# A nanobody against a Comamonadaceae gamma-glutamyl cyclotransferase

An isoleucine on a helix of the target, a gamma-glutamyl cyclotransferase from Comamonadaceae, was the landmark of this site. The starting nanobody gathered its second complementarity-determining loop (CDR2) around that residue.

Target sequence: MTAPSDLHVFVYGTLRRGEANDINRLRPAPRYLGQARICGVLYDLGPYPGLVLGGTDPVLGEVYAIVPELERQLDAIEAVAPVPSGEYARRHVELVLDGRPLRCLVYEIDPLRVRGRPRINAGDWLQRR

Starting nanobody: DVQLQESGGGSVQAGGSLTLSCTASGLGFPILVMGWYRQAPGKERELIATINIFGRPYYKDSVQGRFIITRDNTGDNTKSTVTLQMNRLKPEDTAVYYCNTIAGPLAEQTWGQGTRVTVSS

This is the structural model for those sequences.
């Protein structure tokens, strides 16, 4: 159960549980809420993926409740604040988790960075092949 | 807050190489991102390269393939040393290079004093 003031993040790549940059290693710790799908295209950049939002294809990810301190750390780690690198941008998506609508932060890659890169057709970083 | 120590820099002919180093101590909190900005005379300070707590680098397009950033942390990530290896230097790379860190639960920036790099043609 999320607290009313909690923020929500959707993670689809190396921040996922058990992956190279597992969000659960950060402090203050996030709280796992479940898996969800959003509309987008997932691209394989080698050591990490990029997500471009939109379209009708599903992308699988994990939803976490986070406190503002962790959001600031994620923004810094993803180089979107305080000075953006331009590779990723903050976005918000609406999704449904266990019958509840949630507004989640997601980090979208600049579409120019995925030019010529293979798509992960399964829409799931863990099923990339 | 964060204590920074910068080293390296100097003058080199075009095509040469230089290495910059920056050591940061977070005083008991993690160092989330380290990197370099540069500022040429009369220009705005610009981001050149960063490397985050997970070891993932970012490079400005104009230095991609020529500059290499690497990072060595203590086990709890409260002290970090980053190195910027600058290869195939061009006169356009002439600038003051500033180490920058982002650290702690509030993700606050700290800036170094700057290291001058001069590339002559």

Nothing was measured in the lab: the structures and the verdict on each edit were computational predictions. Residues are numbered sequentially along each chain, without an antibody numbering scheme.

The isoleucine, target I77, met binder N52, I53 and F54. From CDR1, L32 and V33 rested on target Q73 and A76. CDR3 reached target R72, A76 and P82, while framework residues Y37 and L47 lay against target V83 and S85. In each round, a script edited the best design so far, called the current lead.

## The helix from target R72 to I77

Round 1 set N52→D against the starting design, and predicted binding favored the start by a wide margin. Binder N52 had nestled against target I77 and hydrogen-bonded to its backbone, whereas the variant could not be placed reliably. Aspartate is close to asparagine in shape, but it is charged and lacks the amide that donates hydrogen bonds. Either difference may have mattered.

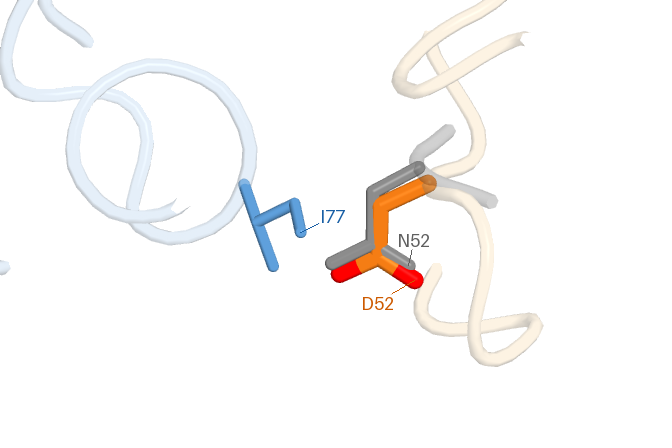
N52→D beside target I77, with the old side chain gray, the new one orange and target residues blue. Throughout, dashed lines are the polar contacts of just the one model drawn; only those that persist from model to model count as bonds in the text.

The round 2 pair, V33→T/N52→G, greatly underperformed the current lead in the prediction. No dependable binding arrangement emerged. Threonine put a hydroxyl where valine had met target A76, and glycine removed the side chain that had engaged target I77, but their effects could not be separated.

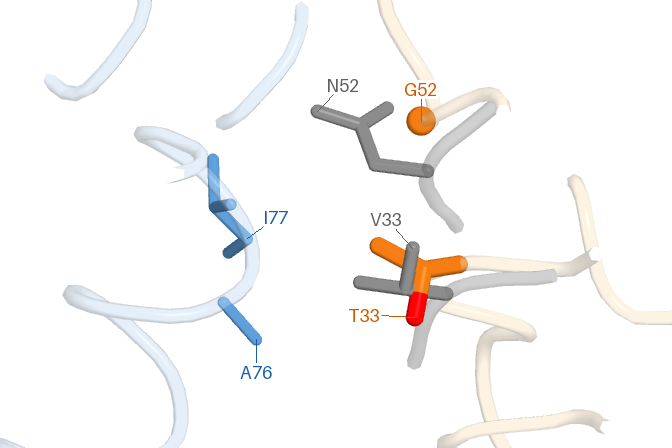
V33→T/N52→G with target A76 and I77.

In round 3, modelled binding after L106→N was stronger, and the variant became the current lead. This CDR3 leucine had only grazed target R72, while asparagine formed a hydrogen bond with it. A polar amide probably suited the arginine better than a hydrocarbon did.

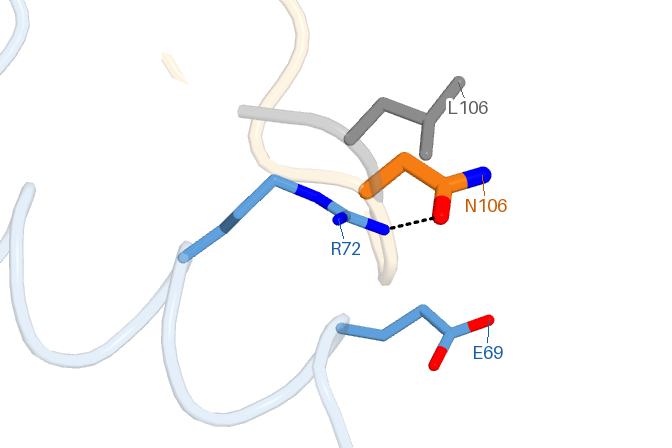
L106→N with target E69 and R72.

## The charged flanks

Round 4 introduced R56→I, and computed affinity fell steeply. In the current lead, R56 of CDR2 lay against target Y48 and Y88, hydrogen-bonded to the backbone of target I77 and formed a salt bridge with target E78. Isoleucine merely brushed target A20 and N21. It apparently lacked the reach and polar tip to replace arginine.

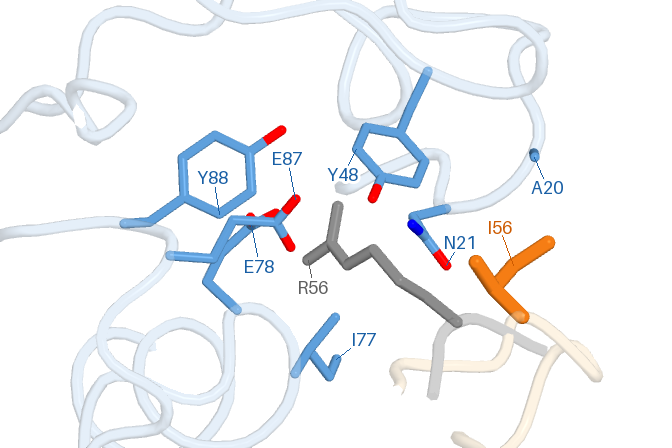
R56→I among target A20, N21, Y48, I77, E78 and Y88.

The A107→D variant of round 5 was predicted to be a much worse binder than the current lead. The CDR3 aspartate kept alanine's contact with target R72 and added a salt bridge to it. Elsewhere, however, binder Y37 lost target V83 and binder I102 lost target A76. An attractive local charge pair seemed to come at the expense of the wider fit.

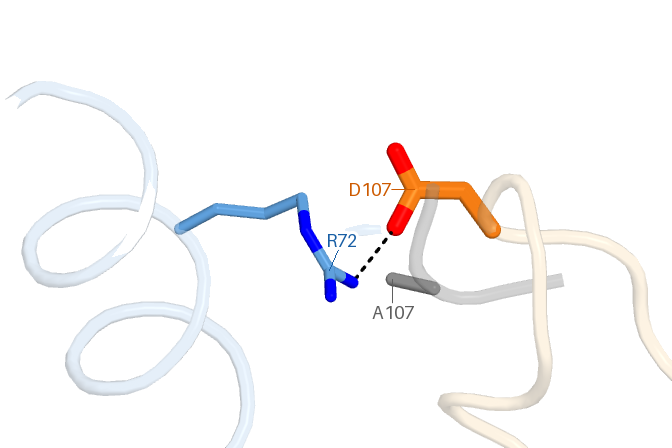
A107→D at target R72, with the old binder laid onto the new pose.

Round 6 compared N106→F with the current lead, and the predicted advantage stayed with the lead. Phenylalanine leaned on target E69 but gave up the hydrogen bond to target R72, probably a poor exchange on such a charged patch.

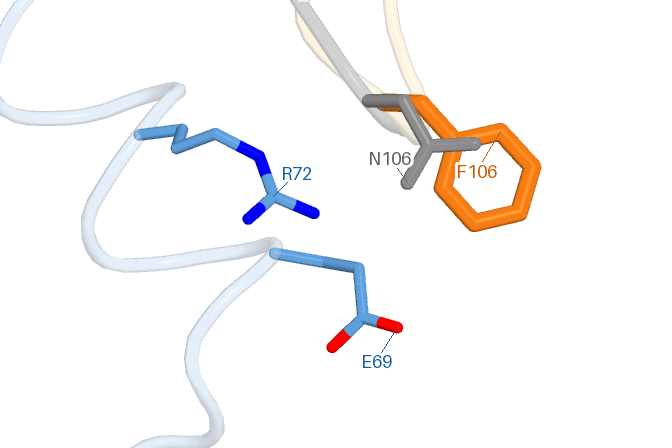
N106→F with target E69 and R72.

In round 7, R56→L fell far short of the current lead in the model. Arginine's aromatic contacts, backbone hydrogen bond and salt bridge gave way to a glancing touch on target N21. Leucine branches differently from isoleucine yet fared similarly, suggesting that the trouble lay in being short and nonpolar.

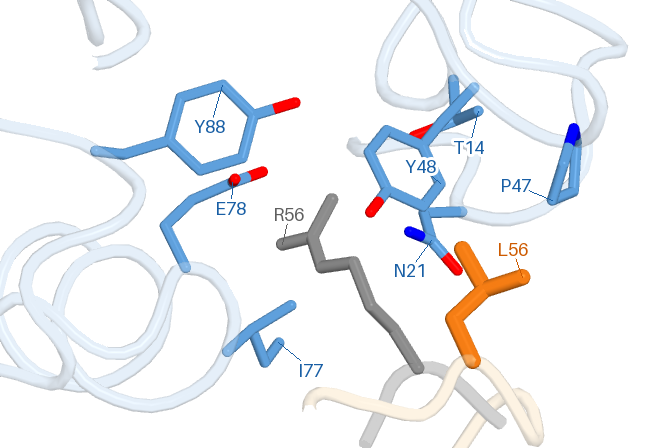
R56→L among target N21, Y48, I77, E78 and Y88.

## CDR2 and the surrounding target loops

Predicted binding after N52→W, in round 8, was far weaker. Asparagine had fitted against target I77, but with tryptophan the model found no trustworthy placement. The large ring may have crowded the helix. Together with the aspartate result, this suggested that both size and hydrogen bonding mattered here.

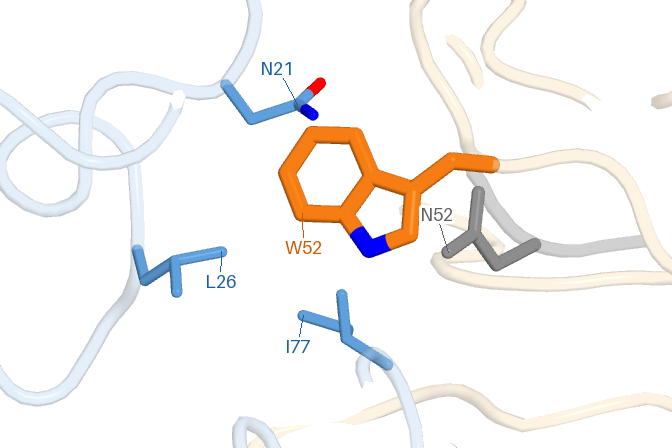
N52→W with target N21, L26 and I77.

Round 9 introduced Y58→Q/P105→Y, and computed affinity rose, so both edits were carried forward. In CDR2, glutamine kept tyrosine's contact with target S85 and added hydrogen bonds to target S85 and E87. In CDR3, tyrosine preserved the backbone hydrogen bond to target Q73 and also settled against target R27. Either the polar bonds or the ring beside an arginine could have helped, but neither edit was tried alone.

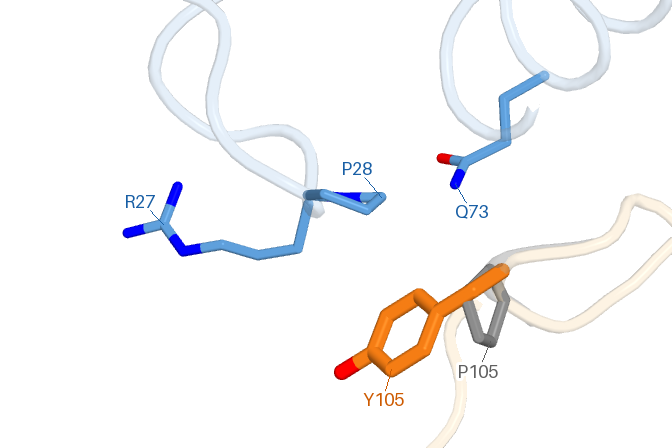
P105→Y with target R27, P28 and Q73.

The F54→T variant of round 10 was modelled as a much poorer binder. Phenylalanine in CDR2 had spanned target L15, N21 and I77, of which threonine kept only N21. Binder N52 and I53 also lost their packing against target I77, although binder R56 gained a hydrogen bond to its backbone. The ring probably supported the whole cluster around the isoleucine.

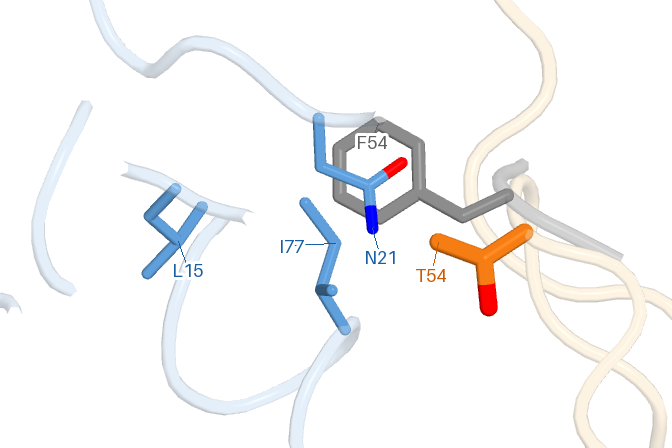
F54→T with target L15, N21 and I77.

Round 11 set R56→K against the current lead, and the predicted advantage went to the variant, which took its place. Lysine stayed against target Y48, while the salt bridge moved from target E78 to E87 and binder F54 lost touch with target L15. Unlike isoleucine and leucine, lysine preserved a long chain with a positive tip, which likely explained why it fitted. The contacts did not make clear why it surpassed arginine.

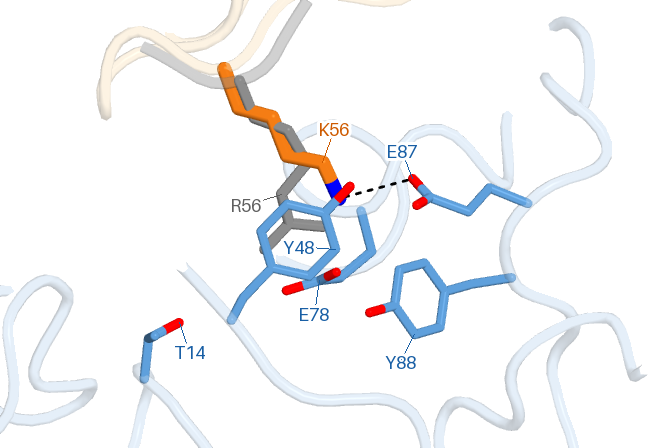
R56→K with target Y48, E78, E87 and Y88.

## The nonpolar patch at target A76 and I77

In round 12, V33→I was predicted to underperform the current lead badly. Valine had sat against target A76, and the variant yielded no reliable complex. Isoleucine is only a methylene group larger, so the likely reading was that CDR1 had little spare room against the helix.

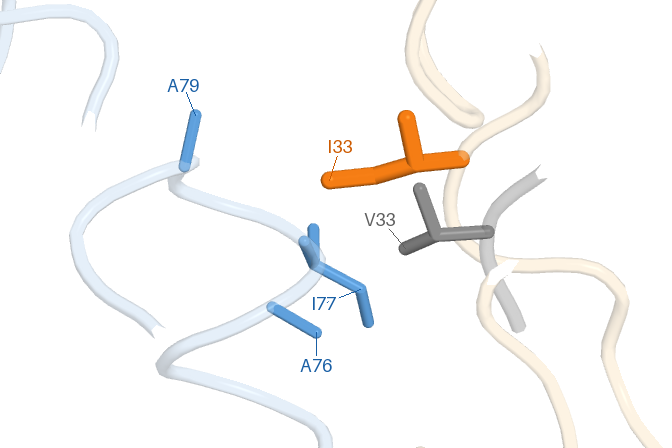
V33→I with target A76, I77 and A79.

Expected binding after I53→K, in round 13, was much weaker. The CDR2 isoleucine had pressed against target I77, whereas lysine only skimmed target L26 and I77. The nanobody shifted, and its Y37 and N52 lost their packing against target V83 and I77, respectively. A charged side chain was probably ill suited to these nonpolar neighbors.

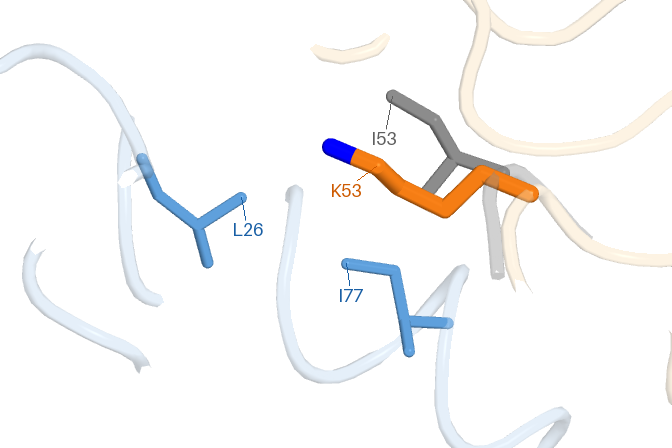
I53→K with target L26 and I77.

Round 14 placed L32→F in CDR1, and predicted affinity decreased. Phenylalanine kept leucine's contact with target Q73 and reached target I77 as well, so the contacts alone did not explain the decline. Touching more of the target was no guarantee of a better design.

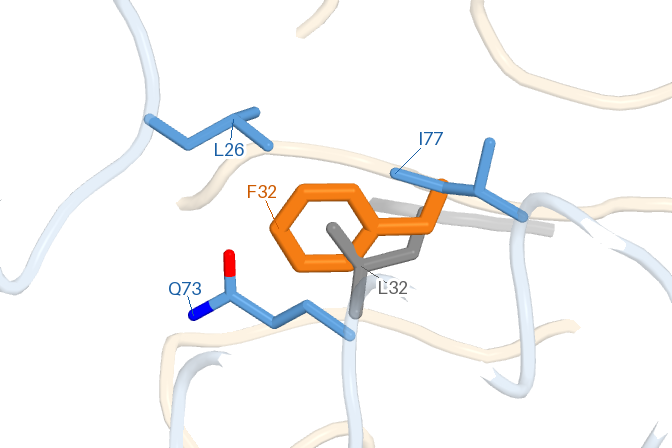
L32→F with target L26, Q73 and I77.

## The edges at target E87 and R72

The K56→M/Q58→L variant of round 15 was computed to be a far worse binder than the current lead. Methionine still met target Y48 and leucine still met target S85, but the salt bridge and hydrogen bond to target E87 were gone. Binder position 58 also lost target A79, and binder L47 lost target V83. Leaving the glutamate without these polar partners was a plausible cause, though neither edit could be blamed alone.

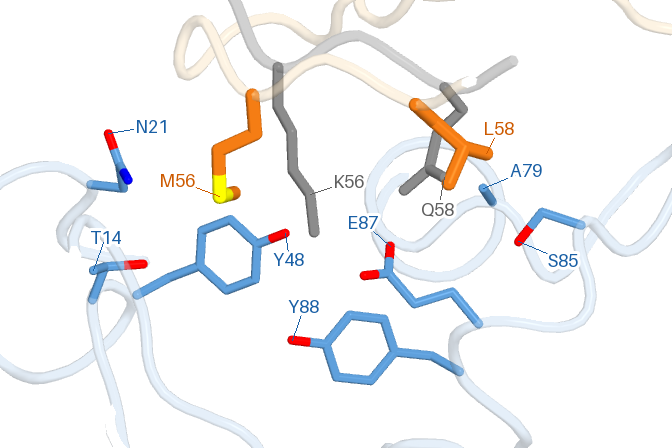
K56→M/Q58→L with target Y48, A79, S85 and E87.

Round 16 compared Q58→S/N106→R with the current lead, and the prediction strongly favored the lead. The nanobody sat differently, with serine touching target S85 and hydrogen-bonding to the backbone of target V83, P84 and S85 in place of glutamine's bond to target E87. Arginine found no stable partner, whereas asparagine had bonded to target R72. Repulsion between the arginines, serine's shorter reach or both may have contributed.

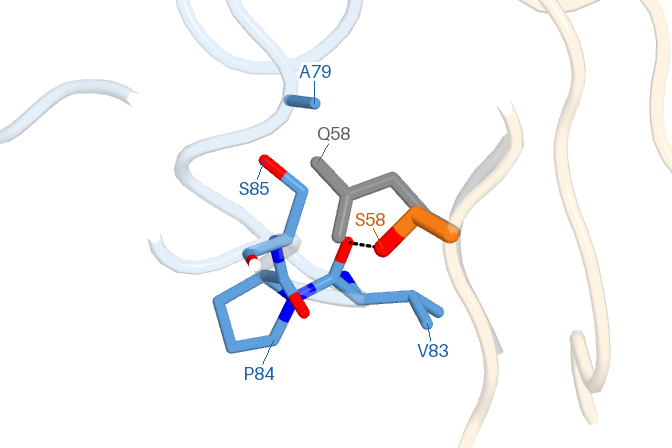
Q58→S with target A79, V83, P84 and S85, the old binder laid onto the new pose.

In round 17, N106→L trailed the current lead by a large predicted margin. It removed the amide that had bonded to target R72, and no convincing placement remained. The direction agreed with round 3, but the starting design had been placed on the target with this same leucine, so its cost may have depended on the edits made since.

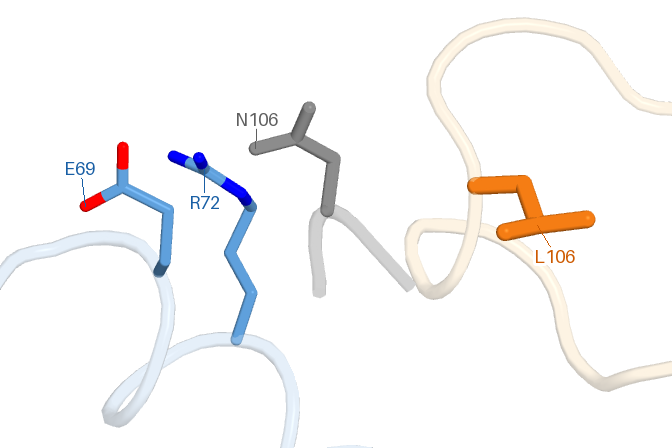
N106→L with target E69 and R72, the variant laid onto the earlier design's pose.

Modelled binding after A107→F, in round 18, was far weaker. Alanine had tucked against target R72, while the phenylalanine variant could not be positioned with confidence. Since aspartate had also fared poorly, this CDR3 position seemed to suit a very small side chain.

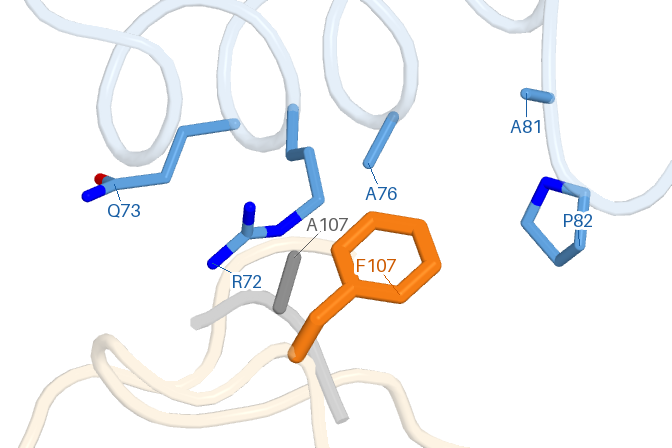
A107→F with target R72, Q73, A76, A81 and P82.

## The whole interface

The best design was the lead established in round 11, carrying R56→K/Y58→Q/P105→Y/L106→N. It was predicted to bind far better than the start, and its interface was modelled with confidence.

Final nanobody: DVQLQESGGGSVQAGGSLTLSCTASGLGFPILVMGWYRQAPGKERELIATINIFGKPQYKDSVQGRFIITRDNTGDNTKSTVTLQMNRLKPEDTAVYYCNTIAGYNAEQTWGQGTRVTVSS

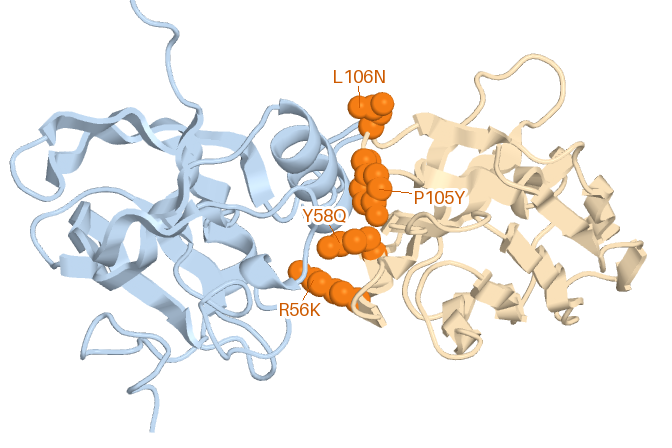
The final complex, with the target pale blue, the binder pale orange and the side chains changed by R56→K/Y58→Q/P105→Y/L106→N as orange spheres.

At the center, the predictions favored a close, mostly nonpolar fit over target A76 and I77. On the binder, that meant a compact valine at 33, a neutral amide at 52 to bond with the target backbone, a hydrophobic side chain at 53 and an aromatic ring at 54. Leucine was preferred to phenylalanine at 32. Binder Y37 and L47 against target V83, and binder I102 against target A76 and P82, completed the packing, although those positions were never edited.

Around that center, the predictions favored polar partners for the target's charges. Binder position 56 did best with a long, positive side chain, especially lysine, which joined binder Q58 in engaging target E87. Binder Y105 lay against target R27, though its benefit was seen only together with Q58. Beside target R72, the preferred binder residues were a hydrogen-bonding asparagine at 106 and a small alanine at 107.

The binder changes to avoid, by these predictions, were extra bulk at 32, 33, 52 or 107, charge at 52, 53 or 107, a small polar residue at 54, and nonpolar replacements at 56 or 106.